A nanobody on the helix and loop surface of a putative nitroreductase

The surface covered here belongs to a putative NAD(P)H nitroreductase from Gammaproteobacteria, and the sequence shown may be one domain of it. It combines a helical face, where oily side chains sit among lysines and arginines, with a neighboring strand and loop whose backbone is open to hydrogen bonding. The binder is a nanobody, a single antibody domain that reaches its target mainly through three variable loops, the CDRs. Every structure and every outcome described below was computed, not measured in a laboratory.

Target sequence: MDALHALHTRSSANLLCEPGPSKLQIDNIVKAGLRACDHRCLRPWRYLIIQGSARDSFGDLMVDVLQARDGAALDEKTKEKVKGKPQRAPTILVVIAKLTPHPSVPEIEQLLSAGASAQMMMTAAYAQGVGAIWRSGGIMFEEGLRQGLGLSENERLIGFIYLGTPKVSKPAPELDPDDFLSAWPAIPD

Starting nanobody sequence: EVQLQESGGGLVQAGGSLRLSCAASGRTDLIDSTGWFRQAPGKEREFVAEIIFSNGNTYYADSVKGRFTISRDNAKNTVYLQMNSLKPEDTAVYYCAARELFFKEDIYWGQGTQVTVSS

Predicted starting complex, target first:
């Protein structure tokens, strides 16, 4: 697929099914993520892959995290909903920011690089006909989830990229660059 | 599970006021924000207003700014939409919607309440 075409037309696919991406497609996705802009080449990222029965384990982990919250008791319907969330795609990539204290690269720049890595992965999936959606939410900030996924104290979750065969195609919205781009300083005329 | 119940809709003359209520029950601790959407016949559902529970910030569609006010009563698990200076174009079914705290894609919807503004 042409690079500009992929960049201009990429859209998220929230309905995903089997088959999941091939090993070659996953390698291409990860390679794209490794090309994100990165100050001082810190490579402030790493990834986990969750497939097959590991998705059941991930669902169980999420239920356990929410049940362990102070004062929170999950009803059975909520447990089933949460446990089932990883089953919505055959493959999940966990994007992790790997932060290093650095005198000239603030934490925010490392987080932005890890976020750019995730965006590059989304685009590479789309360019290969792989459906992708970047999911997130408050659960990413729960200590139990970080620990259960094996994150160290200097690591942060960026998000979860769900990958699979897309069931529905959605057109990208047409936005006018003039609505977002302005000259500086402002042009009086 | 979260359940939402709208009330307060009805018929009102242009220039009048109504107050909509959205009462939440069940796992209300899972709600990050609550808002209102509306759908006129033959049109797409559109955003009206939203209140963020963590900081109290409010957001409004341009078409309702200055006329509508969203507010929250934490003790009653209820969100209100005060609609003033109503116009015939405000006629729609109004839906309450709550965004889930832990899974950003999860939205709970009420059944809707009809608001009709006569000229």
């Amino acid at each position: 697929m042409d690079a500009l075409h992929a960049l201009h037309t990429r859209s998220s696919a929230n309905l995903l099914c089997e088959p999941g991406p091939s090993k070659l497609q996953i390698d291409n996705i990860v390679k794209a993520g490794l090309r994100a802009c990165d100050h001082r080449c810190l490579r402030p990222w790493r990834y986990l892959i969750i497939q097959g029965s590991a998705r059941d384990s991930f669902g169980d982990l999420m239920v356990d995290v929410l049940q362990a919250r102070d004062g929170a008791a999950l009803d059975e319907k909520t447990k089933e909903k949460v446990k089932g969330k990883p089953q919505r795609a055959p493959t999940i990539l966990v994007v992790i920011a790997k932060l290093t204290p650095h005198p000239s690269v603030p934490e925010i720049e490392q987080l932005l690089s890890a976020g750019a890595s995730a965006q590059m992965m989304m685009t590479a999936a789309y360019a290969q006909g792989v459906g992708a959606i970047w999911r997130s939410g408050g659960i990413m900030f729960e200590e139990g989830l970080r620990q259960g996924l094996g994150l160290s104290e200097n690591e942060r979750l960026i998000g979860f990229i769900y990958l699979g065969t897309p069931k529905v195609s959605k057109p990208a919205p047409e936005l006018d660059p003039d609505d977002f781009l302005s000259a500086w300083p402002a042009i009086p005329d | 599970e979260v359940q939402l119940q709208e009330s307060g809709g009805g018929l009102v003359q242009a220039g009048g006021s109504l107050r909509l209520s959205c009462a939440a029950s069940g796992r209300t601790d899972l709600i990050d924000s609550t808002g209102w959407f509306r759908q006129a016949p033959g049109k797409e559902r559109e955003f009206v207003a939203e209140i963020i529970f963590s900081n109290g910030n409010t957001y409004y569609a341009d078409s309702v700014k200055g006329r509508f006010t969203i507010s929250r009563d934490n003790a009653k698990n209820t969100v209100y939409l005060q609609m003033n200076s109503l116009k015939p174009e405000d006629t729609a079914v109004y839906y309450c919607a709550a965004r889930e705290l832990f899974f950003k894609e999860d939205i709970y919807w009420g059944q809707g309440t009809q608001v009709t503004v006569s000229s």

Residues are numbered sequentially along each chain. In the starting model, CDR3 of the binder did most of the work. Binder F102 lay against target L66, R69, G138, I139 and E142, while binder F103 lay against M62, L66, V82, K85 and I139. Binder E105 and D106 faced the target's basic residues, and backbone hydrogen bonds joined L101, F102 and K104 to the 136–139 stretch. At the edge, binder R27 in CDR1 bonded to the backbone of A73, and E1 met K77. This design was the first reference.

The first variant carried two CDR3 changes, F102S and E105Q. Its predicted affinity was far lower, so the reference stayed. F102 had covered a mostly nonpolar patch, and E105 had formed salt bridges with target K85, R88 and R135. The model found no dependable placement for the variant. Serine is small and polar and glutamine is uncharged, so the loss of both kinds of contact is a likely reason.

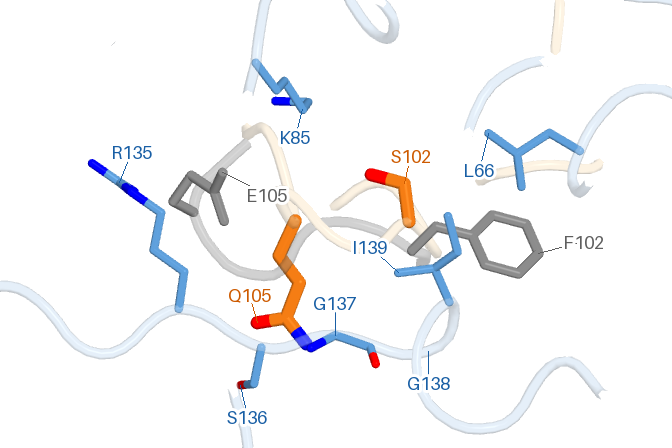
Close-up of F102S and E105Q laid onto the earlier design's pose, with the old side chains gray, the new ones orange and target residues including L66, K85, R135 and I139 blue. Here and below, any dashes link polar atoms that lie close in one sampled model; the text counts only contacts that most of the models share.

Another variant combined F102M with K104Y, again in CDR3. Predicted affinity was higher, and this became the reference. M102 kept all the contacts of F102, including backbone hydrogen bonds with G138 and I139. K104 had offered only a backbone bond with S136; Y104 kept it and also packed on S136 and G137. That added aromatic contact may have helped, although the two changes were not separated.

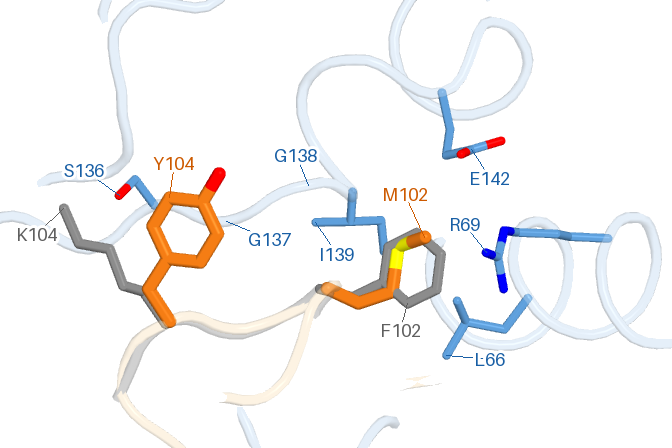
Close-up of F102M and K104Y, with target residues including L66, R69, S136, G137 and I139.

Next came L30N in CDR1 with F103Y in CDR3. The calculation strongly disfavored the pair, and the reference was kept. L30 had only grazed target R69 and D70, whereas F103 was buried against M62, L66, V82, K85 and I139. No reliable arrangement emerged for the variant. Both changes add polarity, which probably suits the oily surroundings of F103 poorly.

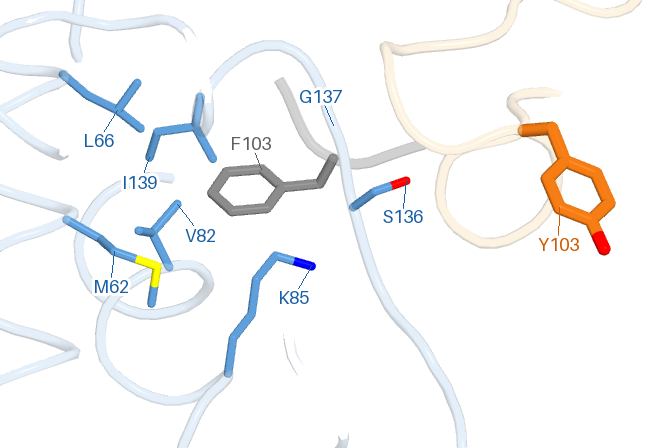
Close-up of F103Y laid onto the earlier design's pose, with target residues including M62, L66, V82, K85 and I139.

The following variant made three CDR3 changes, M102T, F103N and D106T. Predicted affinity was far lower, leaving the reference in place. M102 and F103 had supplied much of the nonpolar contact with the helical face and with I139, and D106 had paired with K81 and K85. The model could not place the variant with confidence. Swapping two nonpolar side chains for smaller polar ones is a plausible cause, but the loss of D106's charge came with it.

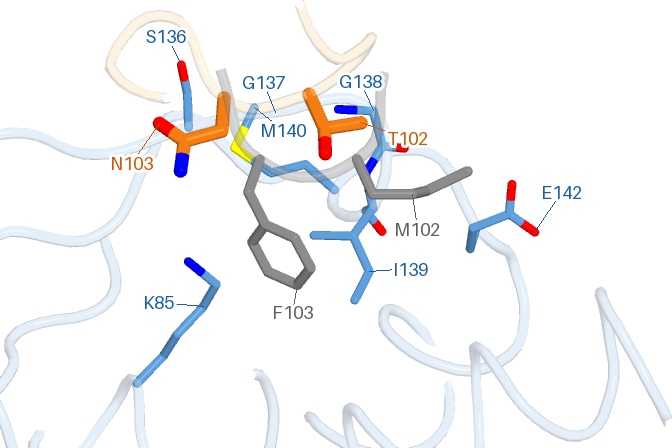
Close-up of M102T and F103N laid onto the earlier design's pose, with target residues including K85, G137, G138 and I139.

L30G, M102F and Y104H were then tried together. Predicted affinity was lower, though not drastically, and the reference stood. F102 kept the contacts of M102 and added V65, while H104 matched the listed contacts of Y104. G30 still grazed R69 but no longer D70. Elsewhere, binder E100 gained a salt bridge with R69, and R27 lost its hydrogen bond and its packing at A73. These mixed gains and losses do not clearly explain the result.

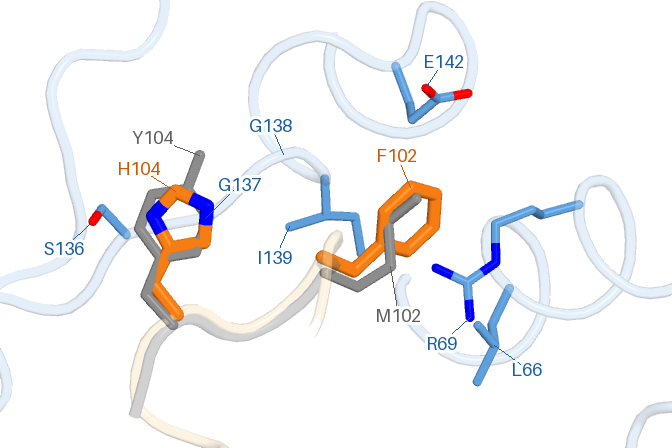
Close-up of M102F and Y104H, with target residues including L66, R69, S136, G137 and I139.

A further variant joined L101F, Y104R and E105L in CDR3. It was strongly disfavored by the calculation, and the reference did not change. L101 had contributed a backbone hydrogen bond with G138, Y104 its contacts at S136 and G137, and E105 salt bridges with K85 and R88 plus packing on R135. No trustworthy pose was obtained. Adding a positive charge and removing a negative one beside these basic residues likely created repulsion.

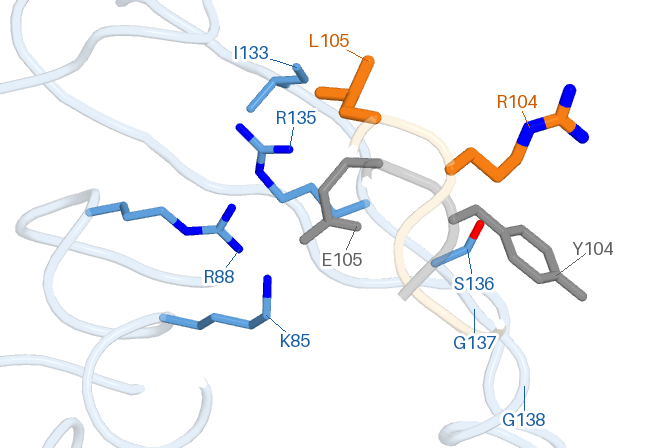
Close-up of Y104R and E105L laid onto the earlier design's pose, with target residues including K85, R88, R135, S136 and G137.

L101E and Y104A formed the next pair. Predicted affinity fell far below that of the reference, which was retained. The positions were those just described: L101 bonded through its backbone to G138, and Y104 packed on S136 and G137. The variant had no well-defined placement. Alanine lacks the aromatic ring that covered the loop, which may have mattered, but the new charge at 101 cannot be ruled out.

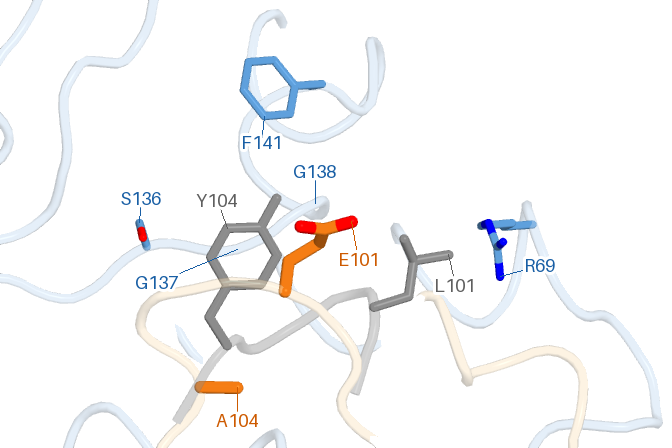
Close-up of L101E and Y104A laid onto the earlier design's pose, with target residues including R69, S136, G137, G138 and F141.

One variant paired R27I in CDR1 with Y104T in CDR3. Its predicted affinity was far lower, and the reference carried on. R27 had packed on D70 and A73, formed a salt bridge with D70 and bonded to the backbone of A73, despite lying near the like-charged R69. The model gave no firm position for the variant. Isoleucine cannot form that salt bridge and threonine has no ring, so both ends of the interface probably lost contact.

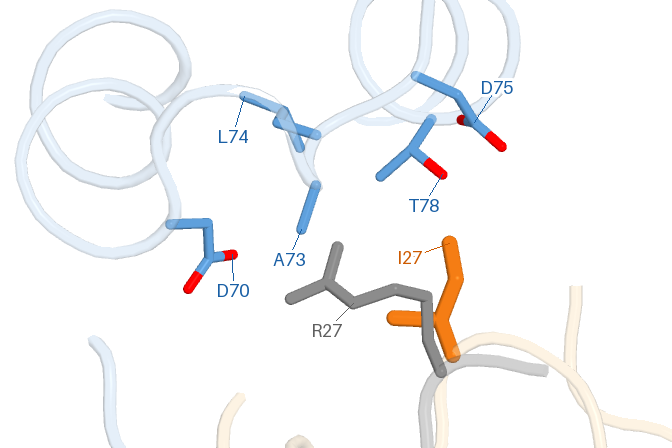
Close-up of R27I laid onto the earlier design's pose, with target residues including D70, A73, L74, D75 and T78.

Two CDR1 changes followed, R27H and L30V. The calculation strongly disfavored them, and the reference remained. R27 had the same contacts with D70 and A73 as before, and L30 still only grazed R69 and D70. Again the binding arrangement was unresolved. Histidine is shorter than arginine and often uncharged, so a weakened pairing with D70 is one possible reason.

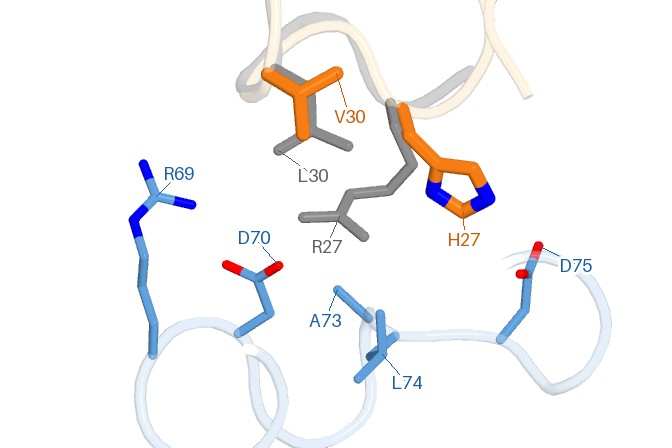
Close-up of R27H and L30V laid onto the earlier design's pose, with target residues including R69, D70, A73 and D75.

D29G in CDR1 was next combined with L101W and Y104D in CDR3. Predicted affinity was far lower, and the reference was unchanged. D29 had sat near the like-charged D70, so its removal might have been expected to ease repulsion. L101 and Y104 had held the 136–138 loop. The variant could not be placed reliably; replacing tyrosine's ring with a small charged group may have contributed.

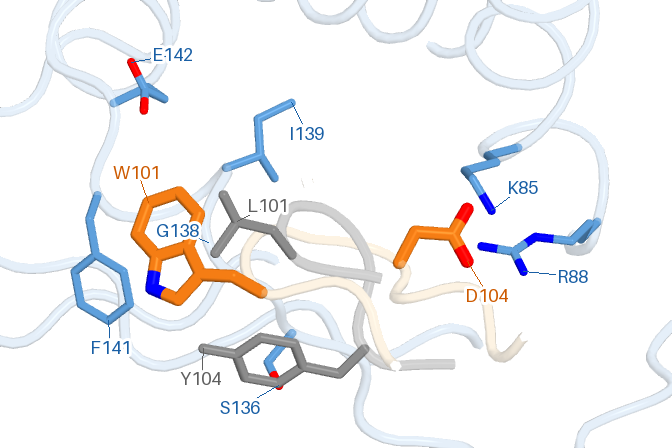
Close-up of L101W and Y104D laid onto the earlier design's pose, with target residues including K85, S136, G138, I139 and F141.

Three CDR3 changes came together in the next variant: E100D, L101F and E105D. Predicted affinity was higher, making it the new reference. The binder shifted on the surface. F101 now packed on L66, R69, G138, I139 and E142, where L101 had offered only a backbone bond. D100 gained a salt bridge with K85, and D105 paired with R135 instead of K85 and R88. R27 lost its links to D70 and A73, but it and L30 now packed on T78. The larger aromatic side chain at 101 may have helped, though the shift and the other changes prevent assigning credit.

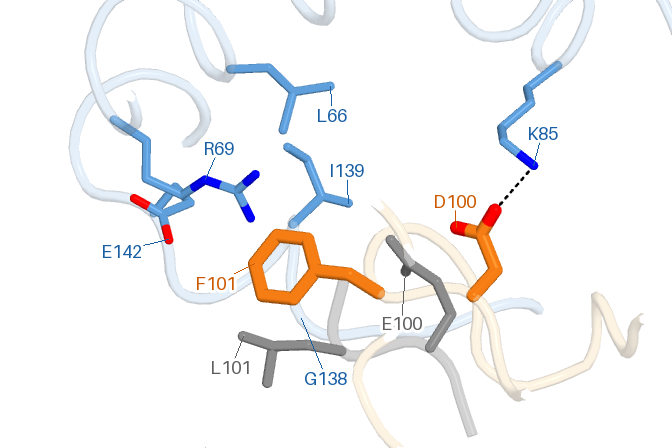
Close-up of E100D and L101F, with target residues including L66, R69, K85, G138 and I139.

F101L and M102F were introduced next. Predicted affinity was far lower, so the reference held. L101 still packed on L66 and R69 but lost G138, I139 and E142, and F102 gained V82 beside M62, L66, K85 and I139. Y104 lost its side-chain hydrogen bond to the backbone of G138. Leucine's smaller size may account for the lost coverage at 101, but the contacts do not fully explain so large a drop.

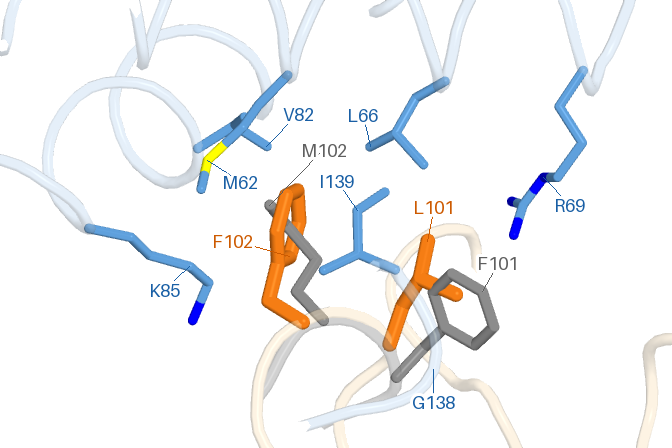
Close-up of F101L and M102F, with target residues including M62, L66, R69, V82 and I139.

The next variant carried F101L with Y104W. Its predicted affinity was lower, and the reference was kept. L101 retained only the backbone bond with G138. W104 packed on S136, G137, G138 and F141 but lost both of Y104's hydrogen bonds, to S136 and G138. The pose moved, breaking the D100–K85 salt bridge and the CDR1 packing on T78, while M102 gained contacts with R69, G138 and I139. Tryptophan's bulk may have encouraged the shift.

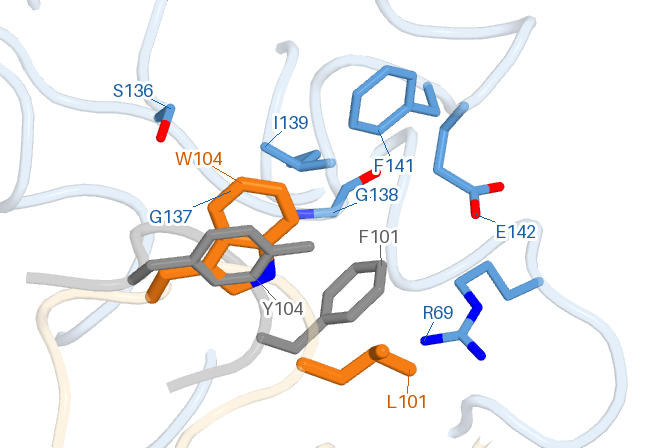
Close-up of F101L and Y104W, with target residues including R69, S136, G137, G138 and F141.

R27L and D29V then altered CDR1. Predicted affinity was higher, and the variant became the reference. R27 had packed on and hydrogen bonded to T78; L27 packed on K77, T78 and K81. V29 packed on L74 and T78 and made a backbone hydrogen bond to R69, where D29 had sat near D70. E1 gained a salt bridge with K81. Removing a positive charge from beside lysines is a reasonable explanation, though R27I had fared badly in the earlier pose alongside Y104T.

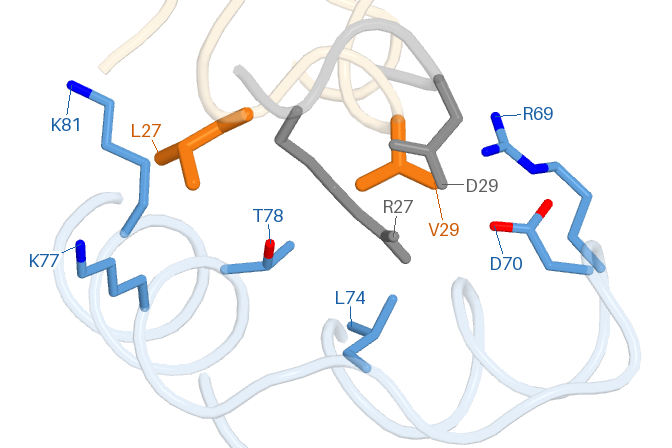
Close-up of R27L and D29V, with target residues including R69, L74, K77, T78 and K81.

Another variant had L30Y in CDR1 and Y108R in CDR3. The calculation strongly disfavored it, and the reference stayed as it was. L30 had packed on T78 and K81; Y30 packed on L66, L74 and T78 instead. Y108 had grazed K81 and K85, but R108 held no steady contact. V29 lost its backbone bond to R69, and F103 lost contact with Y162. Arginine's positive charge near those lysines may have been unfavorable.

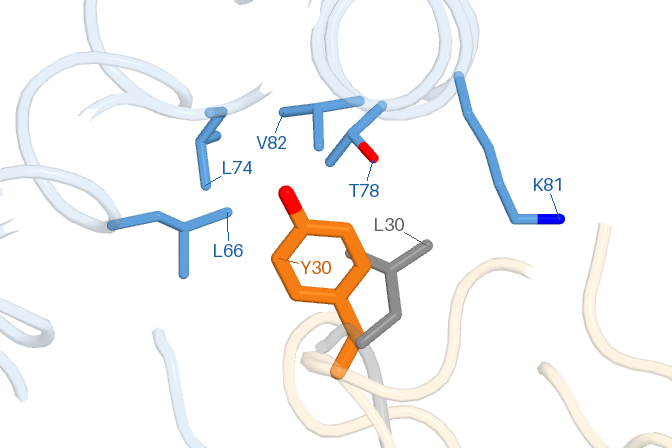
Close-up of L30Y, with target residues including L66, L74, T78, K81 and V82.

The best design overall was therefore the variant that introduced R27L and D29V, which also carried E100D, L101F, F102M, K104Y and E105D from earlier steps. Its predicted affinity was far higher than that of the starting nanobody.

Final nanobody sequence: EVQLQESGGGLVQAGGSLRLSCAASGLTVLIDSTGWFRQAPGKEREFVAEIIFSNGNTYYADSVKGRFTISRDNAKNTVYLQMNSLKPEDTAVYYCAARDFMFYDDIYWGQGTQVTVSS

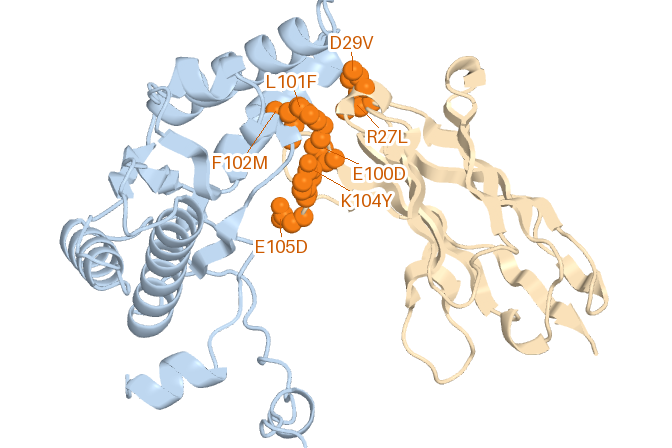
The whole final complex, with the target pale blue, the binder pale orange and the side chains that differ from the start shown as orange spheres.

For this target, the predictions favor a nonpolar CDR3 core at binder positions 101 to 103, set against M62, L66 and I139. Phenylalanine is favored at 101 in the final setting, though it also appeared in a failed combination. Methionine is favored at 102, where phenylalanine kept similar contacts but scored lower in combinations, and serine and threonine did poorly. Phenylalanine is favored at 103 over tyrosine or asparagine. Tyrosine suits 104, beside the 136–138 loop; every replacement tried for it lowered predicted affinity, always alongside other changes.

Around that core, acidic side chains suit the target's basic residues: aspartate at 100 and 106 near K85, and at 105 near R135. Glutamine and leucine at 105 appeared only in failed combinations. In CDR1, the final pose favors leucine at 27, valine at 29 and leucine at 30 near L74, T78 and the lysines, but the earlier failure of isoleucine at 27 shows that this depends on context. The predictions advise against polar replacements in the core and added positive charge near the lysines and arginines. Because most changes were tried together, these are preferences to test, not settled rules.